# Designing a minibinder for a LuxR-type domain

A tyrosine, offering both an aromatic ring and a hydroxyl, sits on a helix in the binding site of our target, an HTH luxR-type domain-containing protein from Chloroflexales. All structures and binding effects here are computed, not measured.

Target: MPTINRPLLTPREHDVMRLVLCGHNDGQIAAQLYLGLHTVTTYIQLAGHKLDAANRTVAALKYDLHYGPPLTACTPCATPLSPREQKVIEMVASGASDRVIAAHLHLSLSTVRQHLLSLRQKLGAPNRIAAAVEYYRQVRLLSYMKMTGGTSRH

Starting binder: SMLKEISKIGEKALKKIKKLKKKGKKISLETLDDIKEELMSEYEKLLKKNGEEDEDDDDDDDASNIDFRKRFKKNKPKKLLMKGLIAIERLYQQ

In silico complex, binder last:
């Protein structure tokens, strides 16, 4: 298979992005790495620039694609997302805010946040970024399983 | 002005990279991080000195997903800092 070109990240850029994938907020990252809050946000933005990512969520997804665990280490999720939950997480993954999602789907902000809470519980994710990362790991896992002929009876 | 001072500390960091490259010494990624962190520290000191605080707090969950490039347009000091950090990175890779 062709080798994916990976951007060269510094050790600090890796440190912050790993913790973003774990669902830590910037304050938690700052405390864990003994860095200032401003330094953490700047490192995330630098990593995002190298990943050609317009926002934190896309940066996390692209970081996971390049540096995340192999698909063979992923376990299929047992609980499927509803159609509305799928639309919500797909818009989150594109970098949309809750307000943008609400407007686009013609839902209240409260309803969007309820869908986010439900899909996070189904994916076992502590926040919306971790949920987006897990969702696309599942998408890639299912696609990989279909390509390898490992699918069970449907 | 604060923007002029940010430009000066950015130029100072670029000169450090240029000097190391002229000596022919290979610059480790750890050294690159050290230079970036020095620039960020001097930027933070300038913000405090001028009575400004970083308004990128976590009161609104949507704020963390704002387009990086659009946020820079509203925060010119941060835009200039990021421009300097990106320039340091490009010079390192040459």
């Amino acid at each position: 298979m062709p080798t994916i070109n990976r951007p060269l990240l510094t050790p600090r850029e890796h440190d912050v992005m790993r913790l973003v994938l774990c669902g830590h907020n910037d304050g938690q990252i700052a405390a864990q790495l003994y860095l200032g809050l401003h330094t953490v946000t700047t490192y995330i933005q630098l990593a995002g620039h190298k990943l050609d990512a317009a926002n934190r969520t896309v940066a996390a997804l692209k970081y996971d694609l390049h540096y995340g665990p192999p698909l063979t280490a992923c376990t299929p999720c047992a609980t499927p997302l509803s159609p509305r939950e799928q639309k919500v997480i797909e818009m989150v993954a594109s970098g949309a805010s809750d307000r943008v999602i609400a407007a686009h789907l013609h839902l209240s902000l409260s309803t969007v946040r309820q869908h986010l809470l439900s899909l996070r519980q189904k994916l076992g994710a502590p926040n919306r970024i971790a949920a987006a990362v897990e969702y696309y790991r599942q998408v890639r896992l299912l696609s990989y399983m279909k390509m390898t002929g490992g699918t069970s009876r449907h | 002005s604060m923007l002029k001072e940010i430009s000066k500390i950015g130029e100072k960091a670029l000169k450090k990279i240029k000097k190391l490259k002229k000596k022919g010494k290979k610059i480790s990624l750890e050294t690159l991080d050290d230079i970036k962190e020095e620039l960020m520290s001097e930027y933070e000191k300038l913000l405090k000195k001028n009575g400004e605080e970083d308004e990128d707090d976590d009161d609104d969950d949507d704020a963390s997903n704002i387009d990086f490039r659009k946020r820079f347009k509203k925060n010119k000091p941060k835009k200039l800092l990021m421009k300097g950090l990106i320039a340091i990175e490009r010079l390192y890779q040459q």

Each candidate mutates the parent sequence, the best binder so far, which carries on unless replaced.

## Candidate 1

Problem: What does p.Asn65Ser do in the binder's third helix?

Solution: It is predicted to be neutral. Asparagine's hydrogen bond to target Thr57 gives way to serine packing on Gly95, while binder Ser64 gains contacts with target Arg56 and Ile129, perhaps compensating.

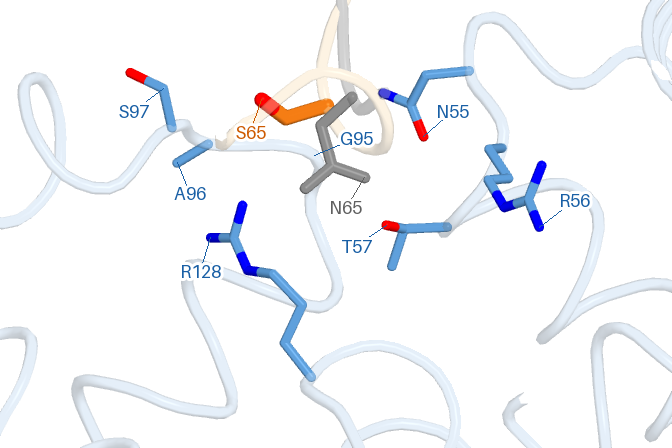
p.Asn65Ser near target Thr57 and Gly95, with the old side chain gray, the new orange and target residues blue. Dashes in these pictures mark polar contacts in a single prediction; the discussion ignores those that don't recur across predictions.

## Candidate 2

Problem: How do p.Asp33Ala and p.Lys78Asn fare together?

Solution: They are predicted to impair binding greatly, leaving no reliable pose. In the parent, Asp33 hydrogen-bonds to target Thr10, Tyr43 and the Arg12 backbone, and Lys78 to target Gln45. Alanine has no polar side chain and asparagine has less reach, so either could be responsible.

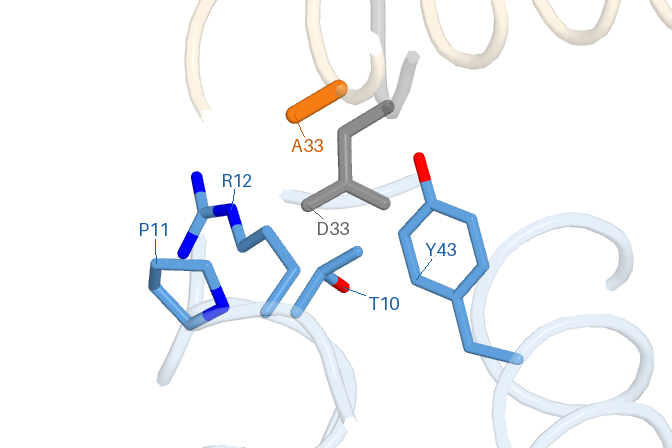
p.Asp33Ala with target Thr10, Arg12 and Tyr43.

## Candidate 3

Problem: What follows from p.Leu29Tyr, p.Asn65Leu, p.Arg69Lys and p.Ile86Glu?

Solution: This is a far poorer predicted binder, with uncertain placement. The parent's Leu29 and Ile86 rest on target Leu8 and His49, Asn65 bonds to target Thr57, and Arg69 has no consistent partner. No single mutation can be blamed.

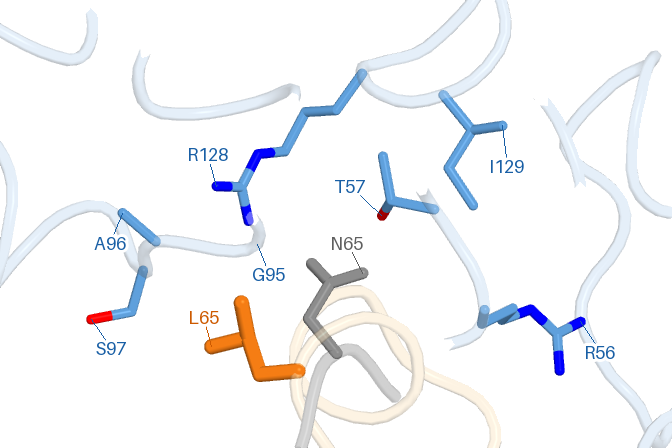
p.Asn65Leu with target Thr57, Ser97 and Arg128.

## Candidate 4

Problem: What about p.Asp33Val with p.Arg69Trp?

Solution: The calculation strongly disfavors the pair and finds no dependable pose. Valine cannot reproduce Asp33's side-chain hydrogen bonds, a plausible cause, though tryptophan's bulk in the fourth helix may also matter.

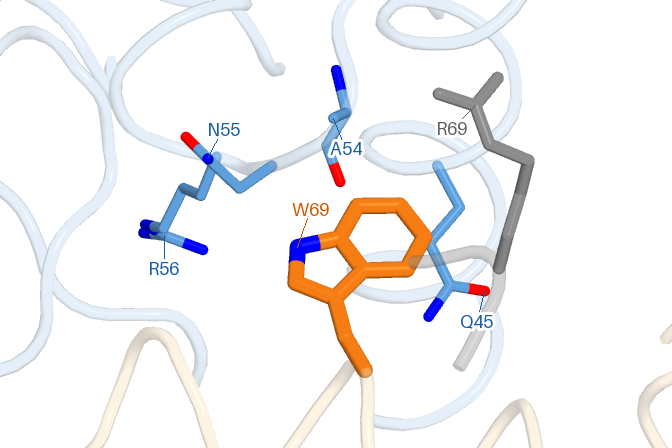
p.Arg69Trp, laid onto the parent's pose, near target Gln45 and Asn55.

## Candidate 5

Problem: What is the effect of p.Asp33Glu, p.Ile66Leu, p.Asp67Val and p.Phe72Met?

Solution: The candidate is predicted to bind worse, and its pose is unresolved. Glutamate keeps the charge but lengthens the side chain. The parent's loop residues Ile66 and Asp67 only graze target Ala54, and Phe72 lies against target Gln45. The effects cannot be separated here.

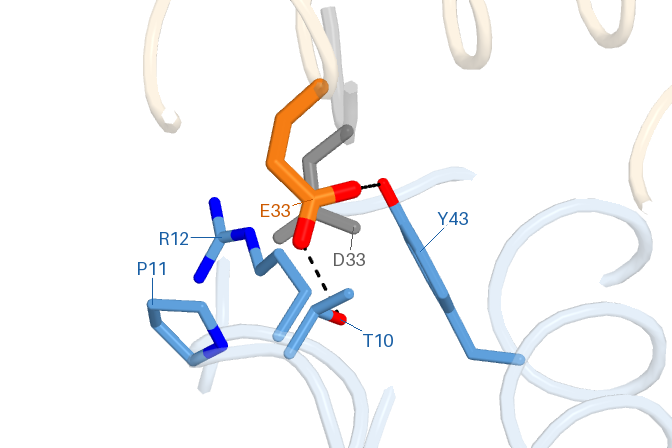
p.Asp33Glu with target Thr10, Arg12 and Tyr43.

## Candidate 6

Problem: What does p.Ile86Ser do in the fifth helix?

Solution: It is predicted to be neutral. Serine gives up isoleucine's packing on target His49, while binder Asn65 gains a bond to the target's Thr57 backbone. The His49 contact seems dispensable.

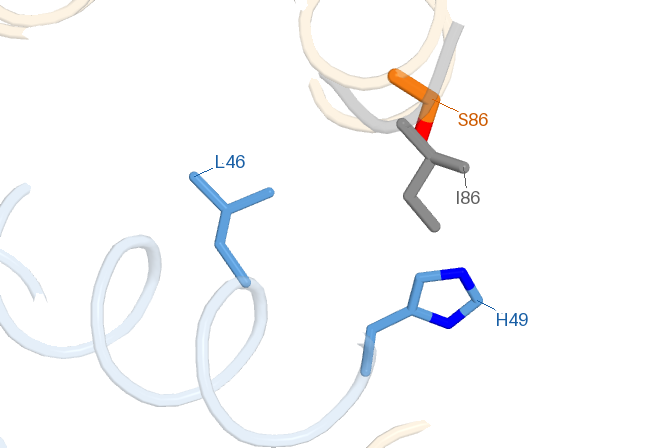
p.Ile86Ser with target Leu46 and His49.

## Candidate 7

Problem: How does p.Asp33Gln fare alone?

Solution: It is predicted to impair binding, and no trustworthy pose emerges. Glutamine can hydrogen-bond, but is longer and uncharged. Either difference could disrupt the network with target Thr10, Arg12 and Tyr43.

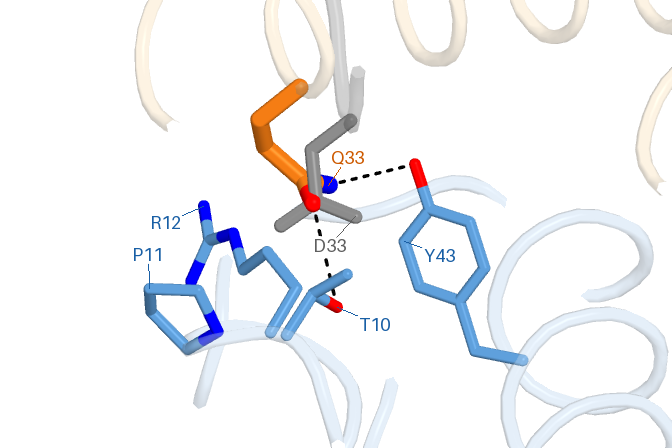
p.Asp33Gln with target Thr10, Arg12 and Tyr43.

## Candidate 8

Problem: And p.Asp33Glu alone?

Solution: This is a poorer predicted binder, again without a settled pose. Charge is therefore insufficient. The site probably needs aspartate's short reach, as the target's Thr10 hydroxyl and Arg12 backbone leave little room for adjustment.

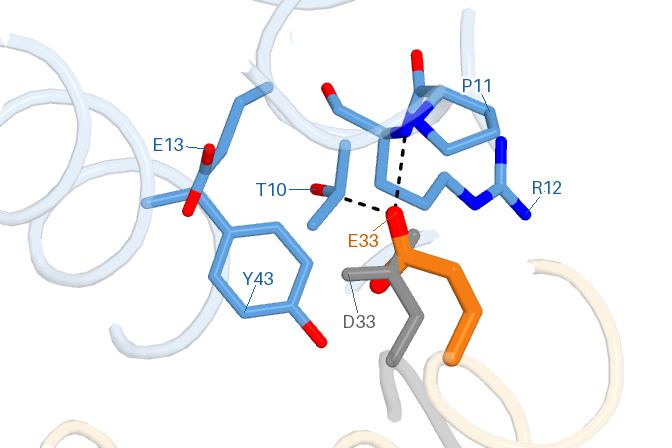
p.Asp33Glu with target Thr10, Arg12, Glu13 and Tyr43.

## Candidate 9

Problem: What comes of p.Tyr43Leu, p.Ser64Ile, p.Lys78Tyr and p.Leu85Ile?

Solution: The set is predicted to be deleterious, with placement unclear. In the parent, binder Tyr43 and Ser64 skim target His38 and Arg56, Lys78 bonds to target Gln45, and Leu85 packs on target Leu46. Losing lysine's flexible amine may contribute, but is not tested alone.

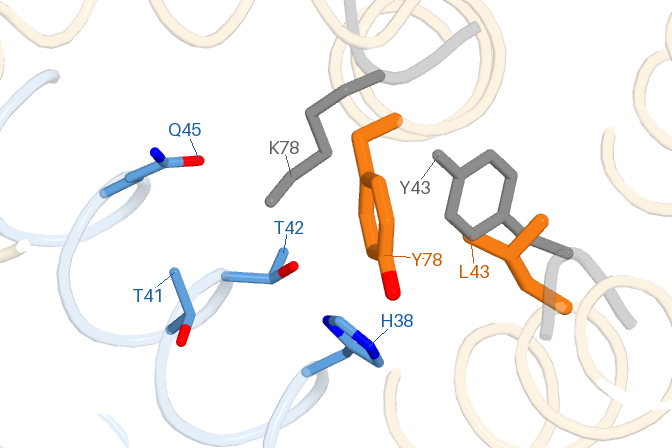
p.Lys78Tyr and p.Tyr43Leu with target His38, Thr42 and Gln45.

## Candidate 10

Problem: Does p.Leu32Met matter in the second helix?

Solution: It is predicted to be neutral. Both hydrophobic side chains only brush target Thr10, suggesting a peripheral position. Binder Asp62 also stops packing on target Asp98, at no evident cost.

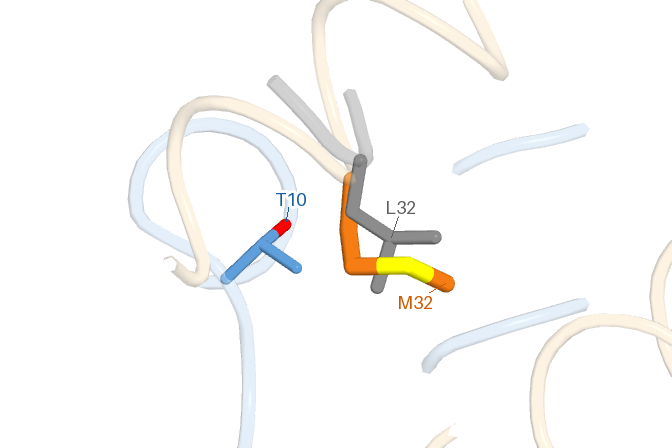
p.Leu32Met beside target Thr10.

## Candidate 11

Problem: What happens with p.Phe72Gln and p.Ile86Leu?

Solution: Predicted binding is essentially unchanged. Leucine maintains the packing on target His49, while glutamine retains only a glancing contact with target Gln45. The ring at binder position 72 appears optional.

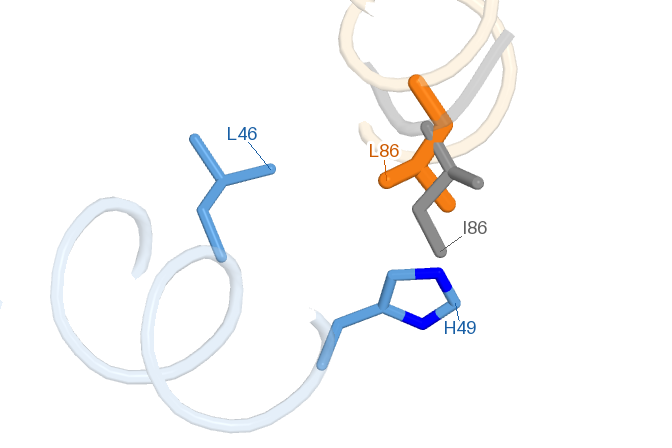
p.Ile86Leu with target Leu46 and His49.

## Candidate 12

Problem: How do p.Glu37Lys and p.Leu85Gly fare?

Solution: They are predicted to bind far worse, with no credible pose. Binder Glu37 forms a salt bridge with target Arg12 and a hydrogen bond with target Tyr43, so lysine could turn attraction into repulsion. Glycine removes the side chain covering target Leu46 and may loosen the helix.

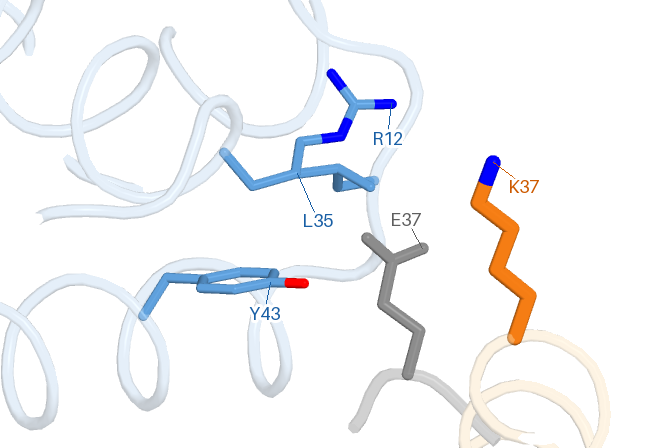
p.Glu37Lys, laid onto the parent's pose, with target Arg12, Leu35 and Tyr43.

## Candidate 13

Problem: What does p.Phe68Trp do in the fourth helix?

Solution: It is predicted to improve binding greatly, giving a new parent sequence. Tryptophan keeps phenylalanine's packing on target Gln45 and Ala54 through Arg56, and the backbone bond to Ala54. It also reaches target Ile44, Gly48, Ala53 and Ala59, probably filling a hollow left open by these last, small residues. Elsewhere, binder Asp56 gains a bond to target Gln45.

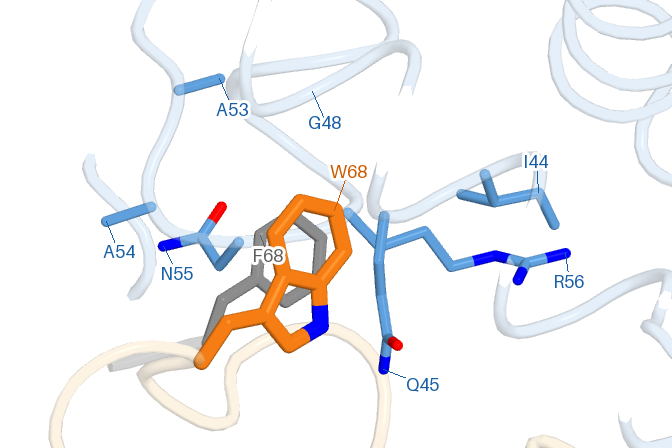
p.Phe68Trp among target Ile44, Gln45, Gly48, Ala54 and Arg56.

## Candidate 14

Problem: What about p.Asp62Ala with p.Leu81Thr?

Solution: The pair is strongly disfavored by the calculation, and the pose becomes uncertain. The parent's Asp62 sits near the like-charged target Asp98, and Leu81 scarcely meets target Thr42. These contacts do not explain the loss.

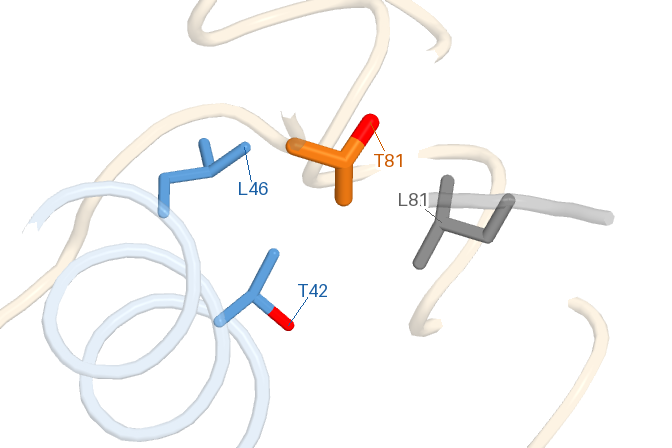
p.Leu81Thr, laid onto the parent's pose, near target Thr42 and Leu46.

## Candidate 15

Problem: What follows from p.Glu30Tyr and p.Ser64Asp?

Solution: This is a better predicted binder and becomes the parent sequence. Tyrosine packs on target Pro11, as glutamate did. Aspartate adds a salt bridge to target Arg56 while still meeting Thr57 and Ile129. Charge pairing may help, as may a ring against proline, but neither is isolated.

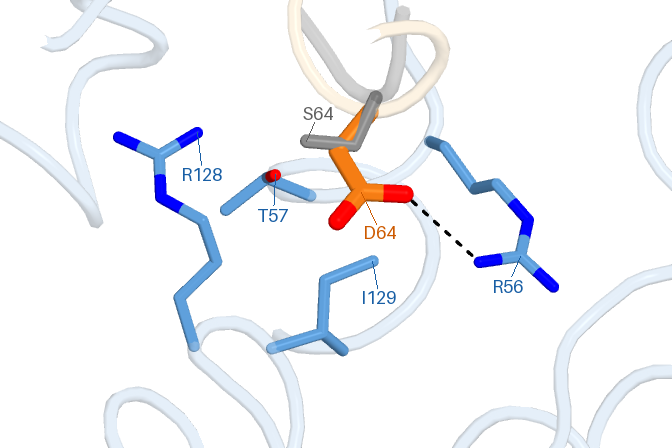
p.Ser64Asp with target Arg56, Thr57 and Ile129.

## Candidate 16

Problem: How do p.Tyr43Ser and p.Met82Phe fare?

Solution: They are predicted to impair binding. Phenylalanine extends methionine's packing on target Gln45 and Leu46 to His49, but serine loses the binder tyrosine's contact with target His38. Binder Trp68 and Phe72 also lose contact with target Ala59 and Gln45, respectively. The lost packing may outweigh the gain.

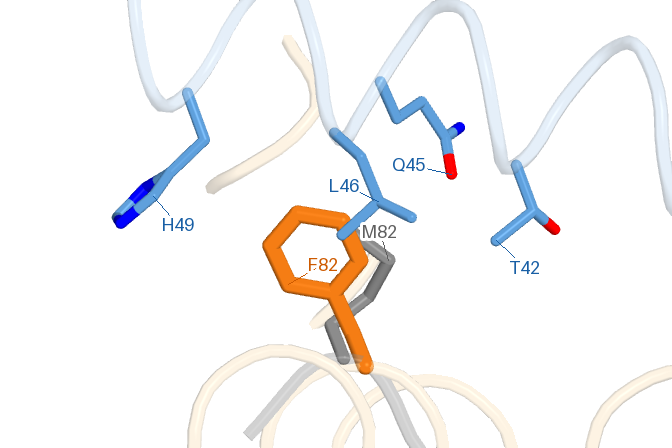
p.Met82Phe with target Gln45, Leu46 and His49.

## Candidate 17

Problem: What results from p.Lys36Arg, p.Asp60Glu, p.Asn65Ser and p.Met82Phe?

Solution: The candidate is predicted to bind better, and all four mutations are kept. Arginine preserves lysine's salt bridge to target Glu13, and adds a hydrogen bond to target Thr10 and packing on target Tyr43. Binder Glu60 just reaches target Asn25. Ser65 stays on target Ser97 but drops asparagine's bond to Arg128, and Phe82 again reaches target His49.

Arginine's broad, hydrogen-bonding tip is a plausible contributor, though credit cannot be assigned. Phe82's presence here suggests that p.Tyr43Ser was the previous candidate's liability.

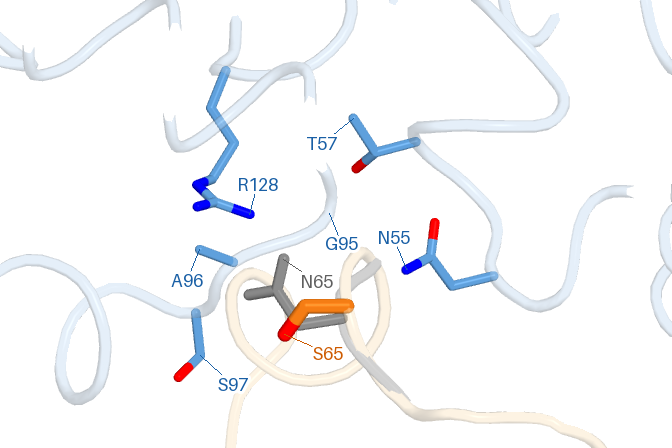
p.Asn65Ser with target Thr57, Ser97 and Arg128.

## What the target wants

Candidate 17 is the best overall, with a confidently modelled interface and far better predicted binding than the start. It carries p.Glu30Tyr, p.Lys36Arg, p.Asp60Glu, p.Ser64Asp, p.Asn65Ser, p.Phe68Trp and p.Met82Phe.

Final binder: SMLKEISKIGEKALKKIKKLKKKGKKISLYTLDDIREELMSEYEKLLKKNGEEDEDDDDEDDADSIDWRKRFKKNKPKKLLFKGLIAIERLYQQ

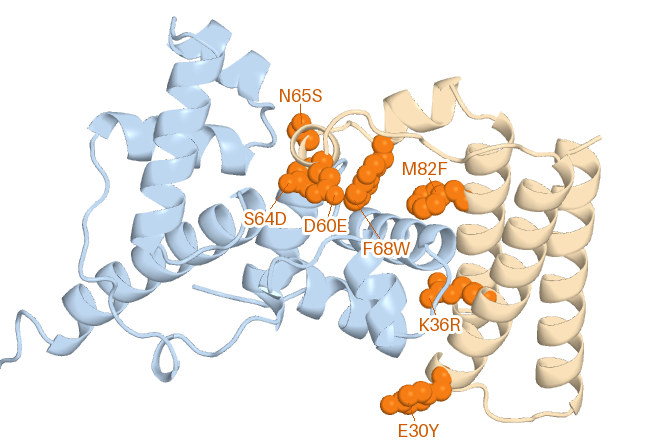
The final complex, with the target pale blue, the binder pale orange and changed side chains as orange spheres.

The predictions most clearly favor two binder residues: a short aspartate at 33, bonding to target Thr10, Arg12 and Tyr43, and a large tryptophan at 68, nestled beside target Ile44 and Gly48.

With evidence only from combined mutations, they favor complementary charges: binder Arg36 for target Glu13, Glu37 for target Arg12, and Asp64 for target Arg56. Binder Phe82 and Leu85 supply hydrophobic cover for target Leu46, while positions 32, 72 and 86 tolerate some change.

The predictions argue against replacing binder Asp33, even with glutamate. Less certainly, they discourage a positive charge at 37, glycine at 85, and replacing the binder's Tyr43, Asp62, Lys78 or Leu81.